# Designing a minibinder for a clostridial HPt domain

How can a small helical protein cover a surface where nonpolar side chains lie among charged and polar ones? Burying the former sheds water favorably, while burying the latter is costly unless they find new partners. A largely helical site on an HPt domain-containing protein from Clostridia poses this problem for a 90-residue minibinder.

Target sequence: MEMCGAEKRRGHGRSGKSMNIAEFYQSLGVNVNDVLNRLRNEGLIKKYLLKFAEDSSFSDLEKAISEKNYQNAFRAAHTIKGICLNLELRSLSGPSVELTELLRSGAPQEDILVNAFREFAAVYRDVVEKLAELK

Starting binder sequence: QEEEEEEAYEKAINLRYEYYDPGDKERAREFLKGFSKEELEDILEYAIYFLEFIESVFEEDELDEEEKEEAKEKIKALKELIKIIKELLQ

All structures and outcomes here are computed, and none is confirmed by experiment. Each trial mutates the best binder so far, called the template, and is compared with it.

## Trial 1

What happens when binder helix 3 receives p.Glu45Met, p.Phe53Leu, p.Ile54Ala and p.Ser56Gly?

Prediction: The variant is predicted to bind far more weakly, and the template stays. No reliable pose emerges. In the template, Phe53 nestles among target Tyr48, Lys51, Phe52, Ile83 and Leu87, Ile54 touches target Tyr48, and Glu45 hydrogen-bonds to target His78. Smaller side chains may underfill the nonpolar patch, and glycine may loosen the helix.

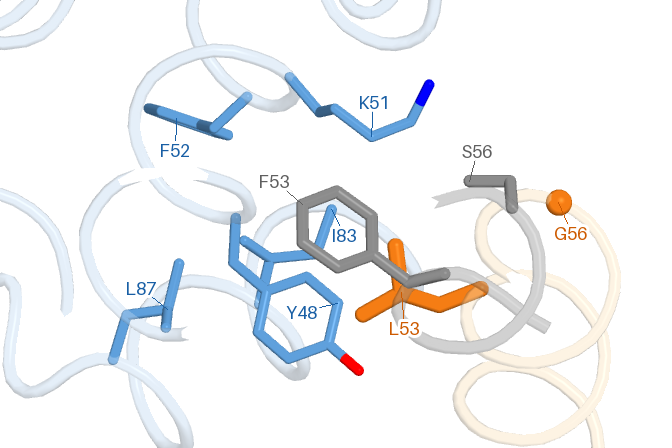
Binder p.Phe53Leu and p.Ser56Gly near target Tyr48, Lys51 and Phe52, with old side chains gray, new ones orange and target residues blue. The close-ups each come from a single predicted structure, whose polar contacts are dashed; the text counts only contacts that most of the models share.

## Trial 2

How does p.Glu45Met fare with p.Glu70Thr in helix 4?

Prediction: The pair is expected to enhance affinity and becomes the template. Met45 rests against target His78 without the former hydrogen bond. Thr70 keeps target Arg40 and Asn41 as neighbors and adds Leu44, which binder Ala71 releases. Less charge and more nonpolar surface may suit these spots, though the two effects cannot be separated.

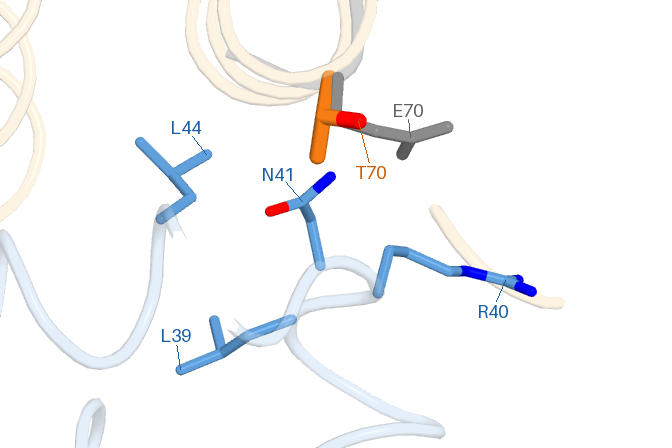
Binder p.Glu70Thr beside target Arg40, Asn41 and Leu44.

## Trial 3

What follows from p.Glu5Tyr in helix 1 and p.Glu67Val in helix 4?

Prediction: They are predicted to diminish binding sharply and are discarded. In the template, Glu5 only grazes target Lys81, while Glu67 touches target Gly43 and forms a salt bridge with Lys47. Valine cannot make that bridge, but without a dependable pose the cause remains open.

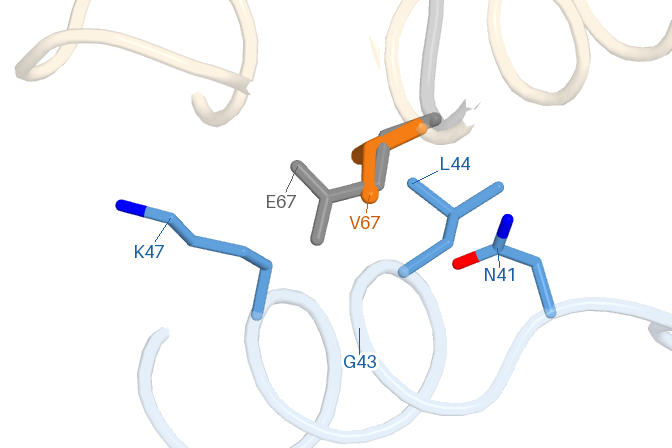
Binder p.Glu67Val near target Gly43, Leu44 and Lys47.

## Trial 4

What is the effect of p.Glu10Phe, p.Tyr46Thr, p.Tyr49Glu and p.Lys74His, spread over three helices?

Prediction: This combination is predicted to bind more tightly and becomes the template. Phe10 covers target Leu85, and Glu49 preserves the tyrosine's hydrogen bond to target His78. Unlike Lys74, which merely brushes target Arg38, His74 hydrogen-bonds to target Tyr48 and the Leu39 backbone.

Thr46 retains only target Gly82, giving up His78, Lys81 and Leu85, but binder Asp42 now pairs with target Lys81. The new contacts plausibly outweigh the lost ones.

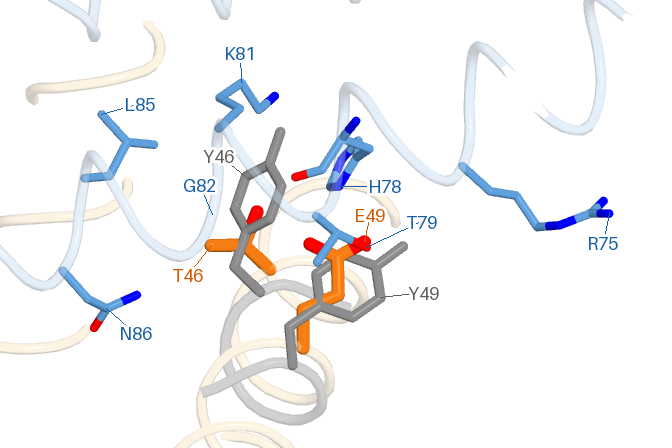
Binder p.Tyr46Thr and p.Tyr49Glu near target His78, Thr79, Lys81 and Gly82.

## Trial 5

What do p.Asp42Glu and p.Glu49Ser do in helix 3?

Prediction: Predicted binding is about the same, so the template stays. Like aspartate, Glu42 hydrogen-bonds to target His78 and forms salt bridges with Lys81 and Arg104, suggesting that either acid fits. Ser49 nearly loses touch with target His78 and Thr79, at no evident cost.

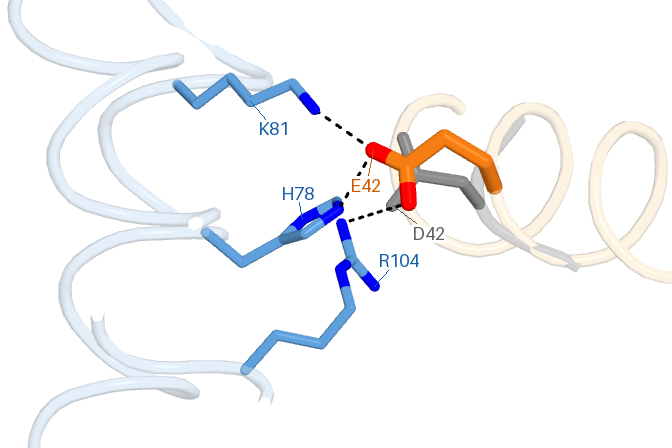
Binder p.Asp42Glu with target His78, Lys81 and Arg104.

## Trial 6

How does p.Glu49Ser fare alongside p.Asn14Ser, p.Phe50Val and p.Glu60Trp?

Prediction: The predicted effect is neutral, and nothing is kept. Ser49 now hydrogen-bonds to target Thr79. Val50 exchanges target Tyr48 and Leu87 for Gly82 while keeping Asn86, so a ring seems optional there. Trp60 replaces a salt bridge to target Lys51 with packing, and position 14 stays marginal beside target Arg38.

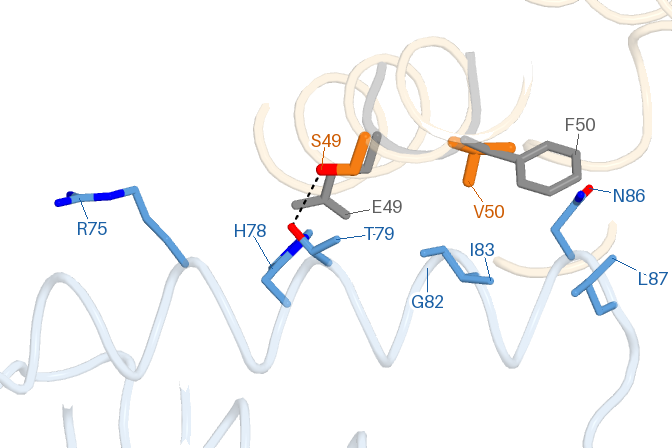
Binder p.Phe50Val and p.Glu49Ser near target Thr79, Gly82 and Asn86.

## Trial 7

What results from p.Ile13Tyr, p.Glu49Arg, p.Phe50Met and p.Glu67Thr?

Prediction: The set is expected to reduce affinity and is dropped. Arg49 loses the hydrogen bond to target His78 and brings positive charge near Arg75, a plausible source of repulsion. Thr67 forfeits the salt bridge to target Lys47. Tyr13 reaches target Leu85 and Met50 trades target Tyr48 for Ile83, apparently without compensating.

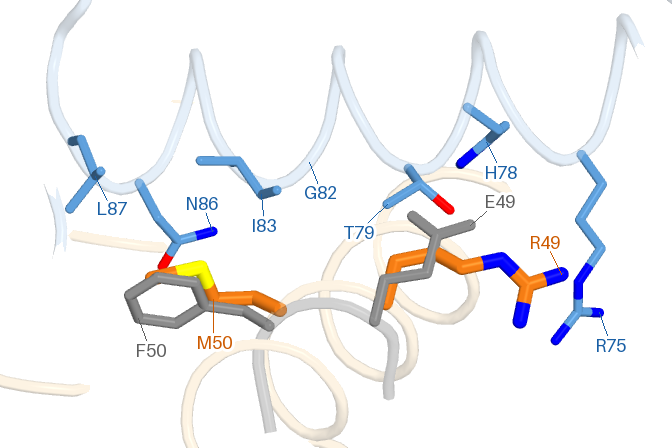
Binder p.Phe50Met and p.Glu49Arg near target Arg75, Thr79 and Ile83.

## Trial 8

How does the binder respond to p.Met45Gln, p.Phe53Tyr, p.Ser56Trp and p.His74Tyr?

Prediction: Expected affinity hardly moves, and the template stays. Tyr53 keeps the ring's packing and adds hydrogen bonds to the backbone of target Tyr48 and Phe52. Trp56 spreads over target Lys51, Glu54 and Asp55. However, Gln45 loses target Phe74, and Tyr74 swaps histidine's hydrogen bonds for one to target Arg38. Gains and losses may cancel.

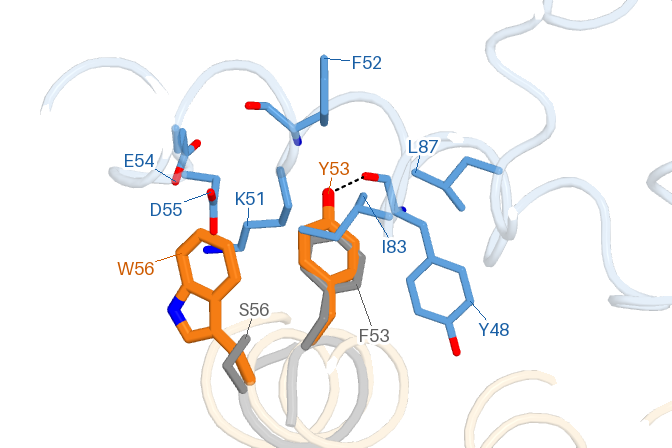
Binder p.Phe53Tyr and p.Ser56Trp near target Tyr48, Lys51, Phe52 and Asp55.

## Trial 9

What comes of p.Glu2Pro in helix 1 with p.Asp42Asn, p.Ser56Glu and p.Val57Arg in helix 3?

Prediction: The predicted effect is strongly negative, and all four are discarded. No credible pose forms, so explanations are tentative. Asn42 lacks the charge that pairs with target Lys81 and Arg104. Arg57 puts a long cation where valine meets target Tyr48 and Lys51. Template positions 2 and 56 make little or no contact.

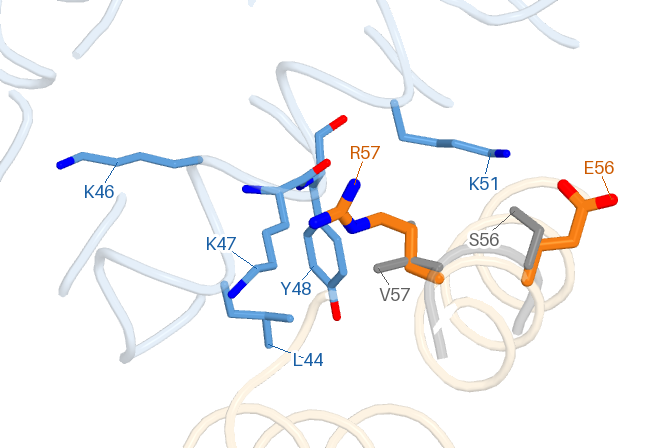
Binder p.Val57Arg and p.Ser56Glu laid onto the template's pose, near target Lys47, Tyr48 and Lys51.

## Trial 10

What changes with p.Glu5Leu, p.Thr46Arg, p.Glu60Lys and p.Ala71Met?

Prediction: Binding is predicted to hold steady, leaving the template in place. Arg46 extends from target Gly82 to Lys81 and Leu85, but sets like charges together, and binder Asp42 loses its bridge to target Arg104. Lys60 abandons target Lys51, Met71 moves from target Leu44 to Tyr48, and position 5 stays unengaged. Added packing may offset poorer charge pairing.

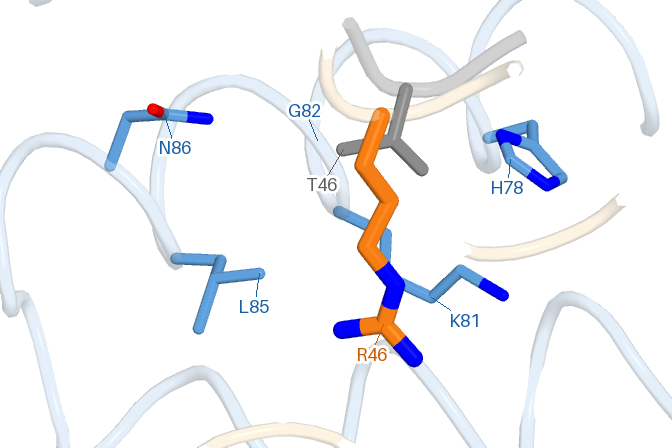
Binder p.Thr46Arg beside target Lys81, Gly82 and Leu85.

## Trial 11

What about p.Phe50Leu in helix 3 with p.Leu78Tyr in helix 4?

Prediction: Together they are predicted to boost binding, giving a new template. Leu50 leaves target Tyr48 and Leu87 for Gly82 and Ile83, still touching Asn86. Position 78, previously without a steady contact, now hydrogen-bonds to target Asn86, as does binder Asn14. Satisfying this amide beside nonpolar packing may explain the gain.

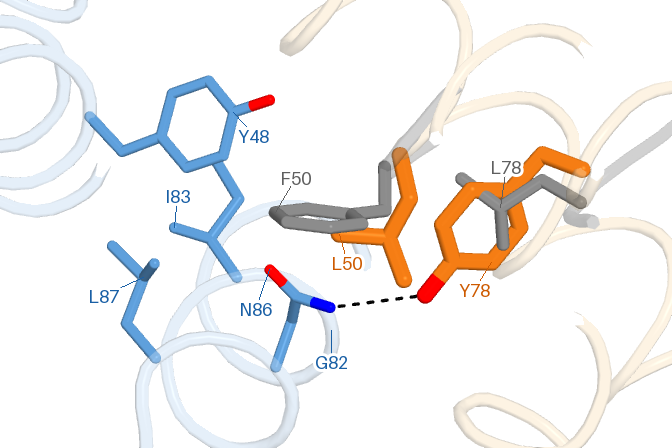
Binder p.Phe50Leu and p.Leu78Tyr around target Gly82, Ile83 and Asn86.

## Trial 12

How do p.Asn14Trp, p.Met45Gln, p.Glu49Ser and p.Val57Ile perform together?

Prediction: The variant is predicted to bind worse and is set aside. Trp14 touches target Arg38 but loses asparagine's hydrogen bonds to Arg38 and Asn86. Gln45 releases target Phe74 and Arg75, Ser49 releases target His78, and Ile57 matches valine's contacts. Since Gln45 and Ser49 appear in earlier neutral variants, Trp14 is a reasonable suspect.

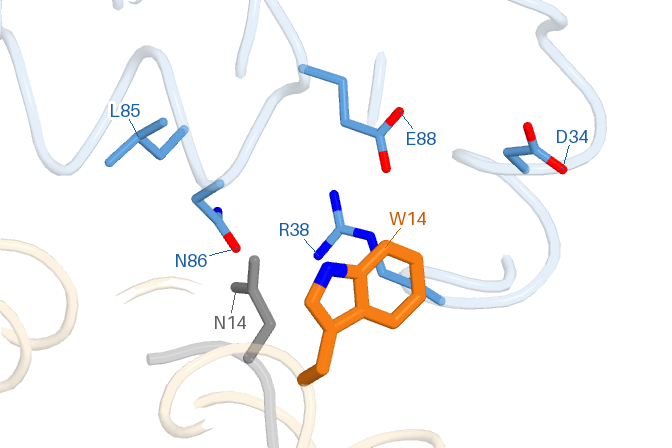
Binder p.Asn14Trp near target Arg38 and Asn86.

## Trial 13

What happens when p.Glu67Val is paired with its helix 4 neighbor p.Glu66Tyr?

Prediction: Affinity is expected to stay much the same, and neither is retained. Val67 keeps target Gly43 and Leu44 but loses the Lys47 salt bridge. Position 66, formerly marginal, now hydrogen-bonds to target Asn41 and the Arg40 backbone. These bonds may compensate, or the bridge may matter little; either way, Val67 does not always disrupt the complex.

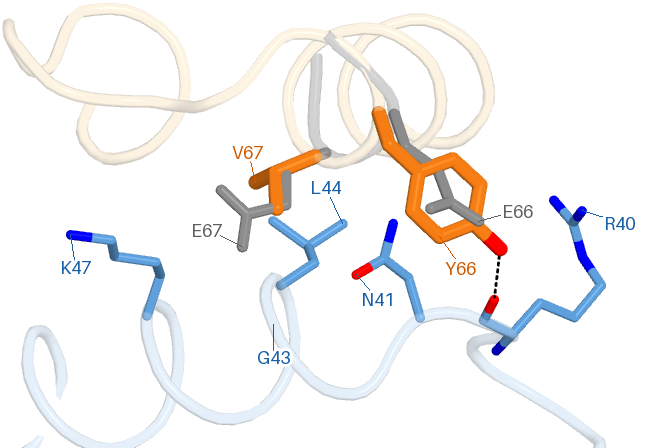
Binder p.Glu67Val and p.Glu66Tyr near target Arg40, Asn41 and Lys47.

## Trial 14

What is the outcome of p.Phe53Met in helix 3 and p.Ala71Tyr in helix 4?

Prediction: The pair is expected to reduce affinity greatly and is discarded. The pose shifts, and Met53 holds only target Ile83, losing Tyr48, Lys51 and Phe52. Tyr71 touches target Leu44, as alanine does. Together with trial 1, this suggests that position 53 needs a flat ring, although the bulk of Tyr71 could also displace the binder.

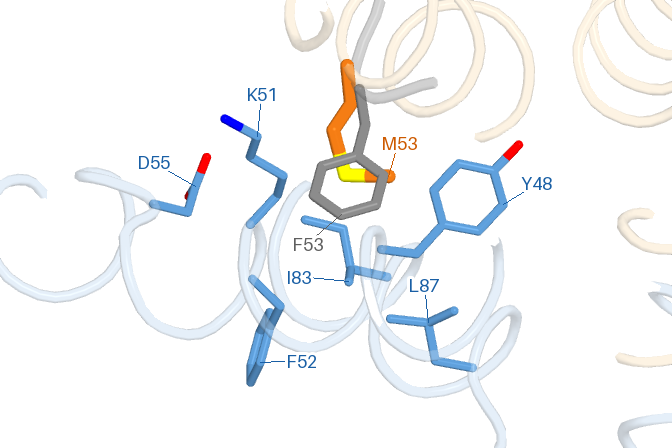
Binder p.Phe53Met among target Tyr48, Lys51, Phe52 and Ile83.

## Trial 15

What do p.Glu2Thr and p.Glu6Met do at the start of helix 1?

Prediction: The predicted effect is negligible, so the template stays. Neither glutamate has a steady target contact, nor does Thr2. Met6 reaches target Leu85 and Val97, but packing at this edge seems to add little.

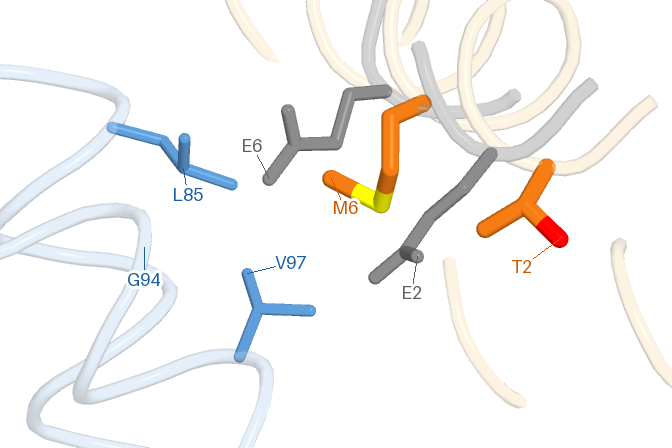
Binder p.Glu6Met and p.Glu2Thr with target Leu85 and Val97.

## Trial 16

How do two amides, p.Leu50Asn and p.His74Gln, affect the interface?

Prediction: They are predicted to diminish binding and are dropped. Asn50 gains hydrogen bonds to target Asn86 and the Gly82 backbone but loses packing against Gly82 and Ile83. Gln74 preserves both of histidine's hydrogen bonds yet stops packing against target Leu39. The extra polar bonds apparently cannot replace nonpolar contact.

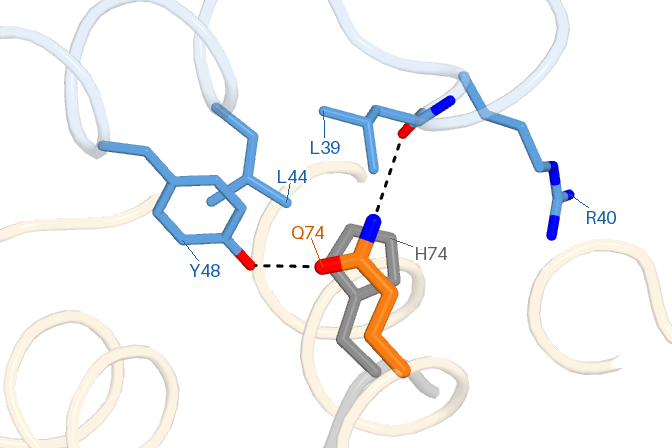
Binder p.His74Gln beside target Leu39 and Tyr48.

## Trial 17

What follows from p.Glu49Tyr, p.Leu50Thr, p.Phe53Tyr and p.Glu67Arg?

Prediction: This variant is predicted to bind much worse, and the template stays. No trustworthy pose is found. Both tyrosines occur in earlier, well-docked designs, which casts suspicion on the other mutations. Thr50 brings a hydroxyl to where leucine meets target Ile83, and Arg67 may repel target Lys47, the glutamate's partner.

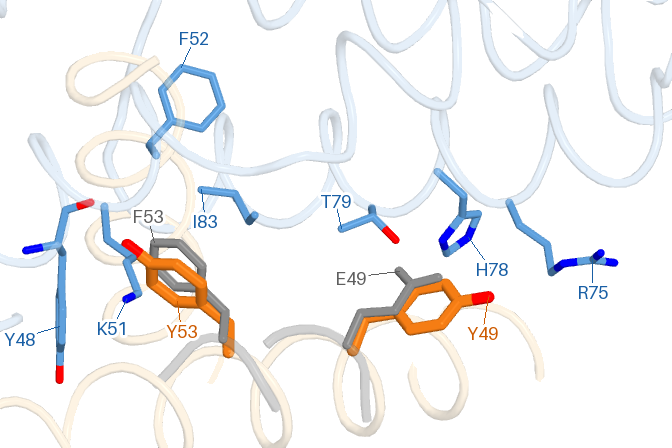
Binder p.Phe53Tyr and p.Glu49Tyr laid onto the template's pose, near target Tyr48, Phe52 and His78.

## Trial 18

What is the effect of p.Tyr9Phe in helix 1, p.Tyr17Ile and p.Glu62Lys in loops, and p.Lys76Ser in helix 4?

Prediction: The set is predicted to bind better and becomes the template. Phe9 lies against target Lys81 and Leu85 just as tyrosine does, and Ile17 gives up target Arg38. Position 62 still only skims target Lys47, and position 76 has no steady partner. The contacts do not explain the gain.

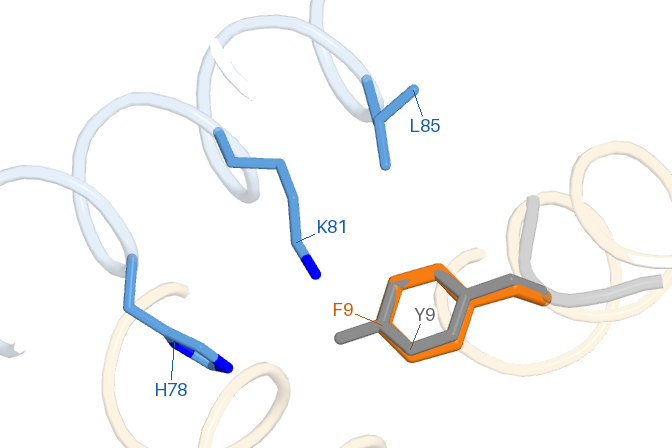
Binder p.Tyr9Phe beside target Lys81 and Leu85.

## What this target wants from a binder

The best design carries the mutations of trials 2, 4, 11 and 18. It has a confidently modelled interface and is predicted to bind far more tightly than the starting binder.

Final binder sequence: QEEEEEEAFFKAINLRIEYYDPGDKERAREFLKGFSKEELEDILMTAIELLEFIESVFEEDKLDEEEKETAKEHISAYKELIKIIKELLQ

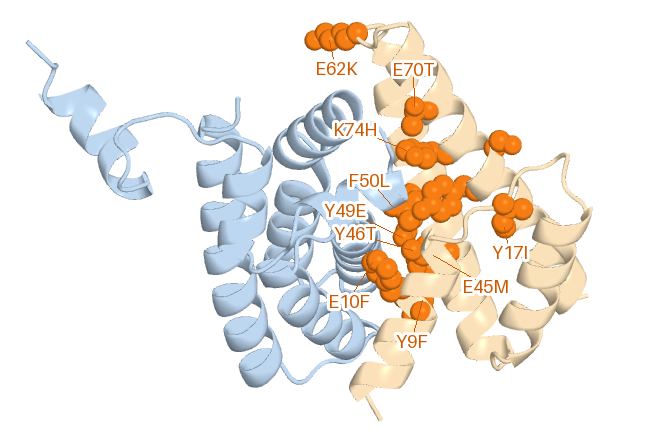
The final complex, with the target pale blue, the binder pale orange and side chains that differ from the start as orange spheres.

Because mutations come in groups, single-position preferences are inferences. The predictions favor a nonpolar center on binder helix 3: an aromatic ring at 53 against target Tyr48, Lys51, Phe52 and Ile83, supported by Leu50, Ile54 and Val57. On the flanks, binder Phe9, Phe10 and Ile13 cover target Leu85, Met45 meets target Phe74 and His78, and Thr70 and Ala71 meet target Leu44.

Around this packing, they favor matched polar groups: an acid at binder 42 for target Lys81 and Arg104, binder His74 for target Tyr48 and the Leu39 backbone, and binder Asn14 and Tyr78 for target Asn86. Binder Glu49, Glu60 and Glu67 have suitable partners but appear more replaceable.

The predictions argue against removing the ring at binder 53, making 50 polar, neutralizing 42, placing bulk at 14, or putting arginine at 49, 57 or 67, near the target's own positive charges.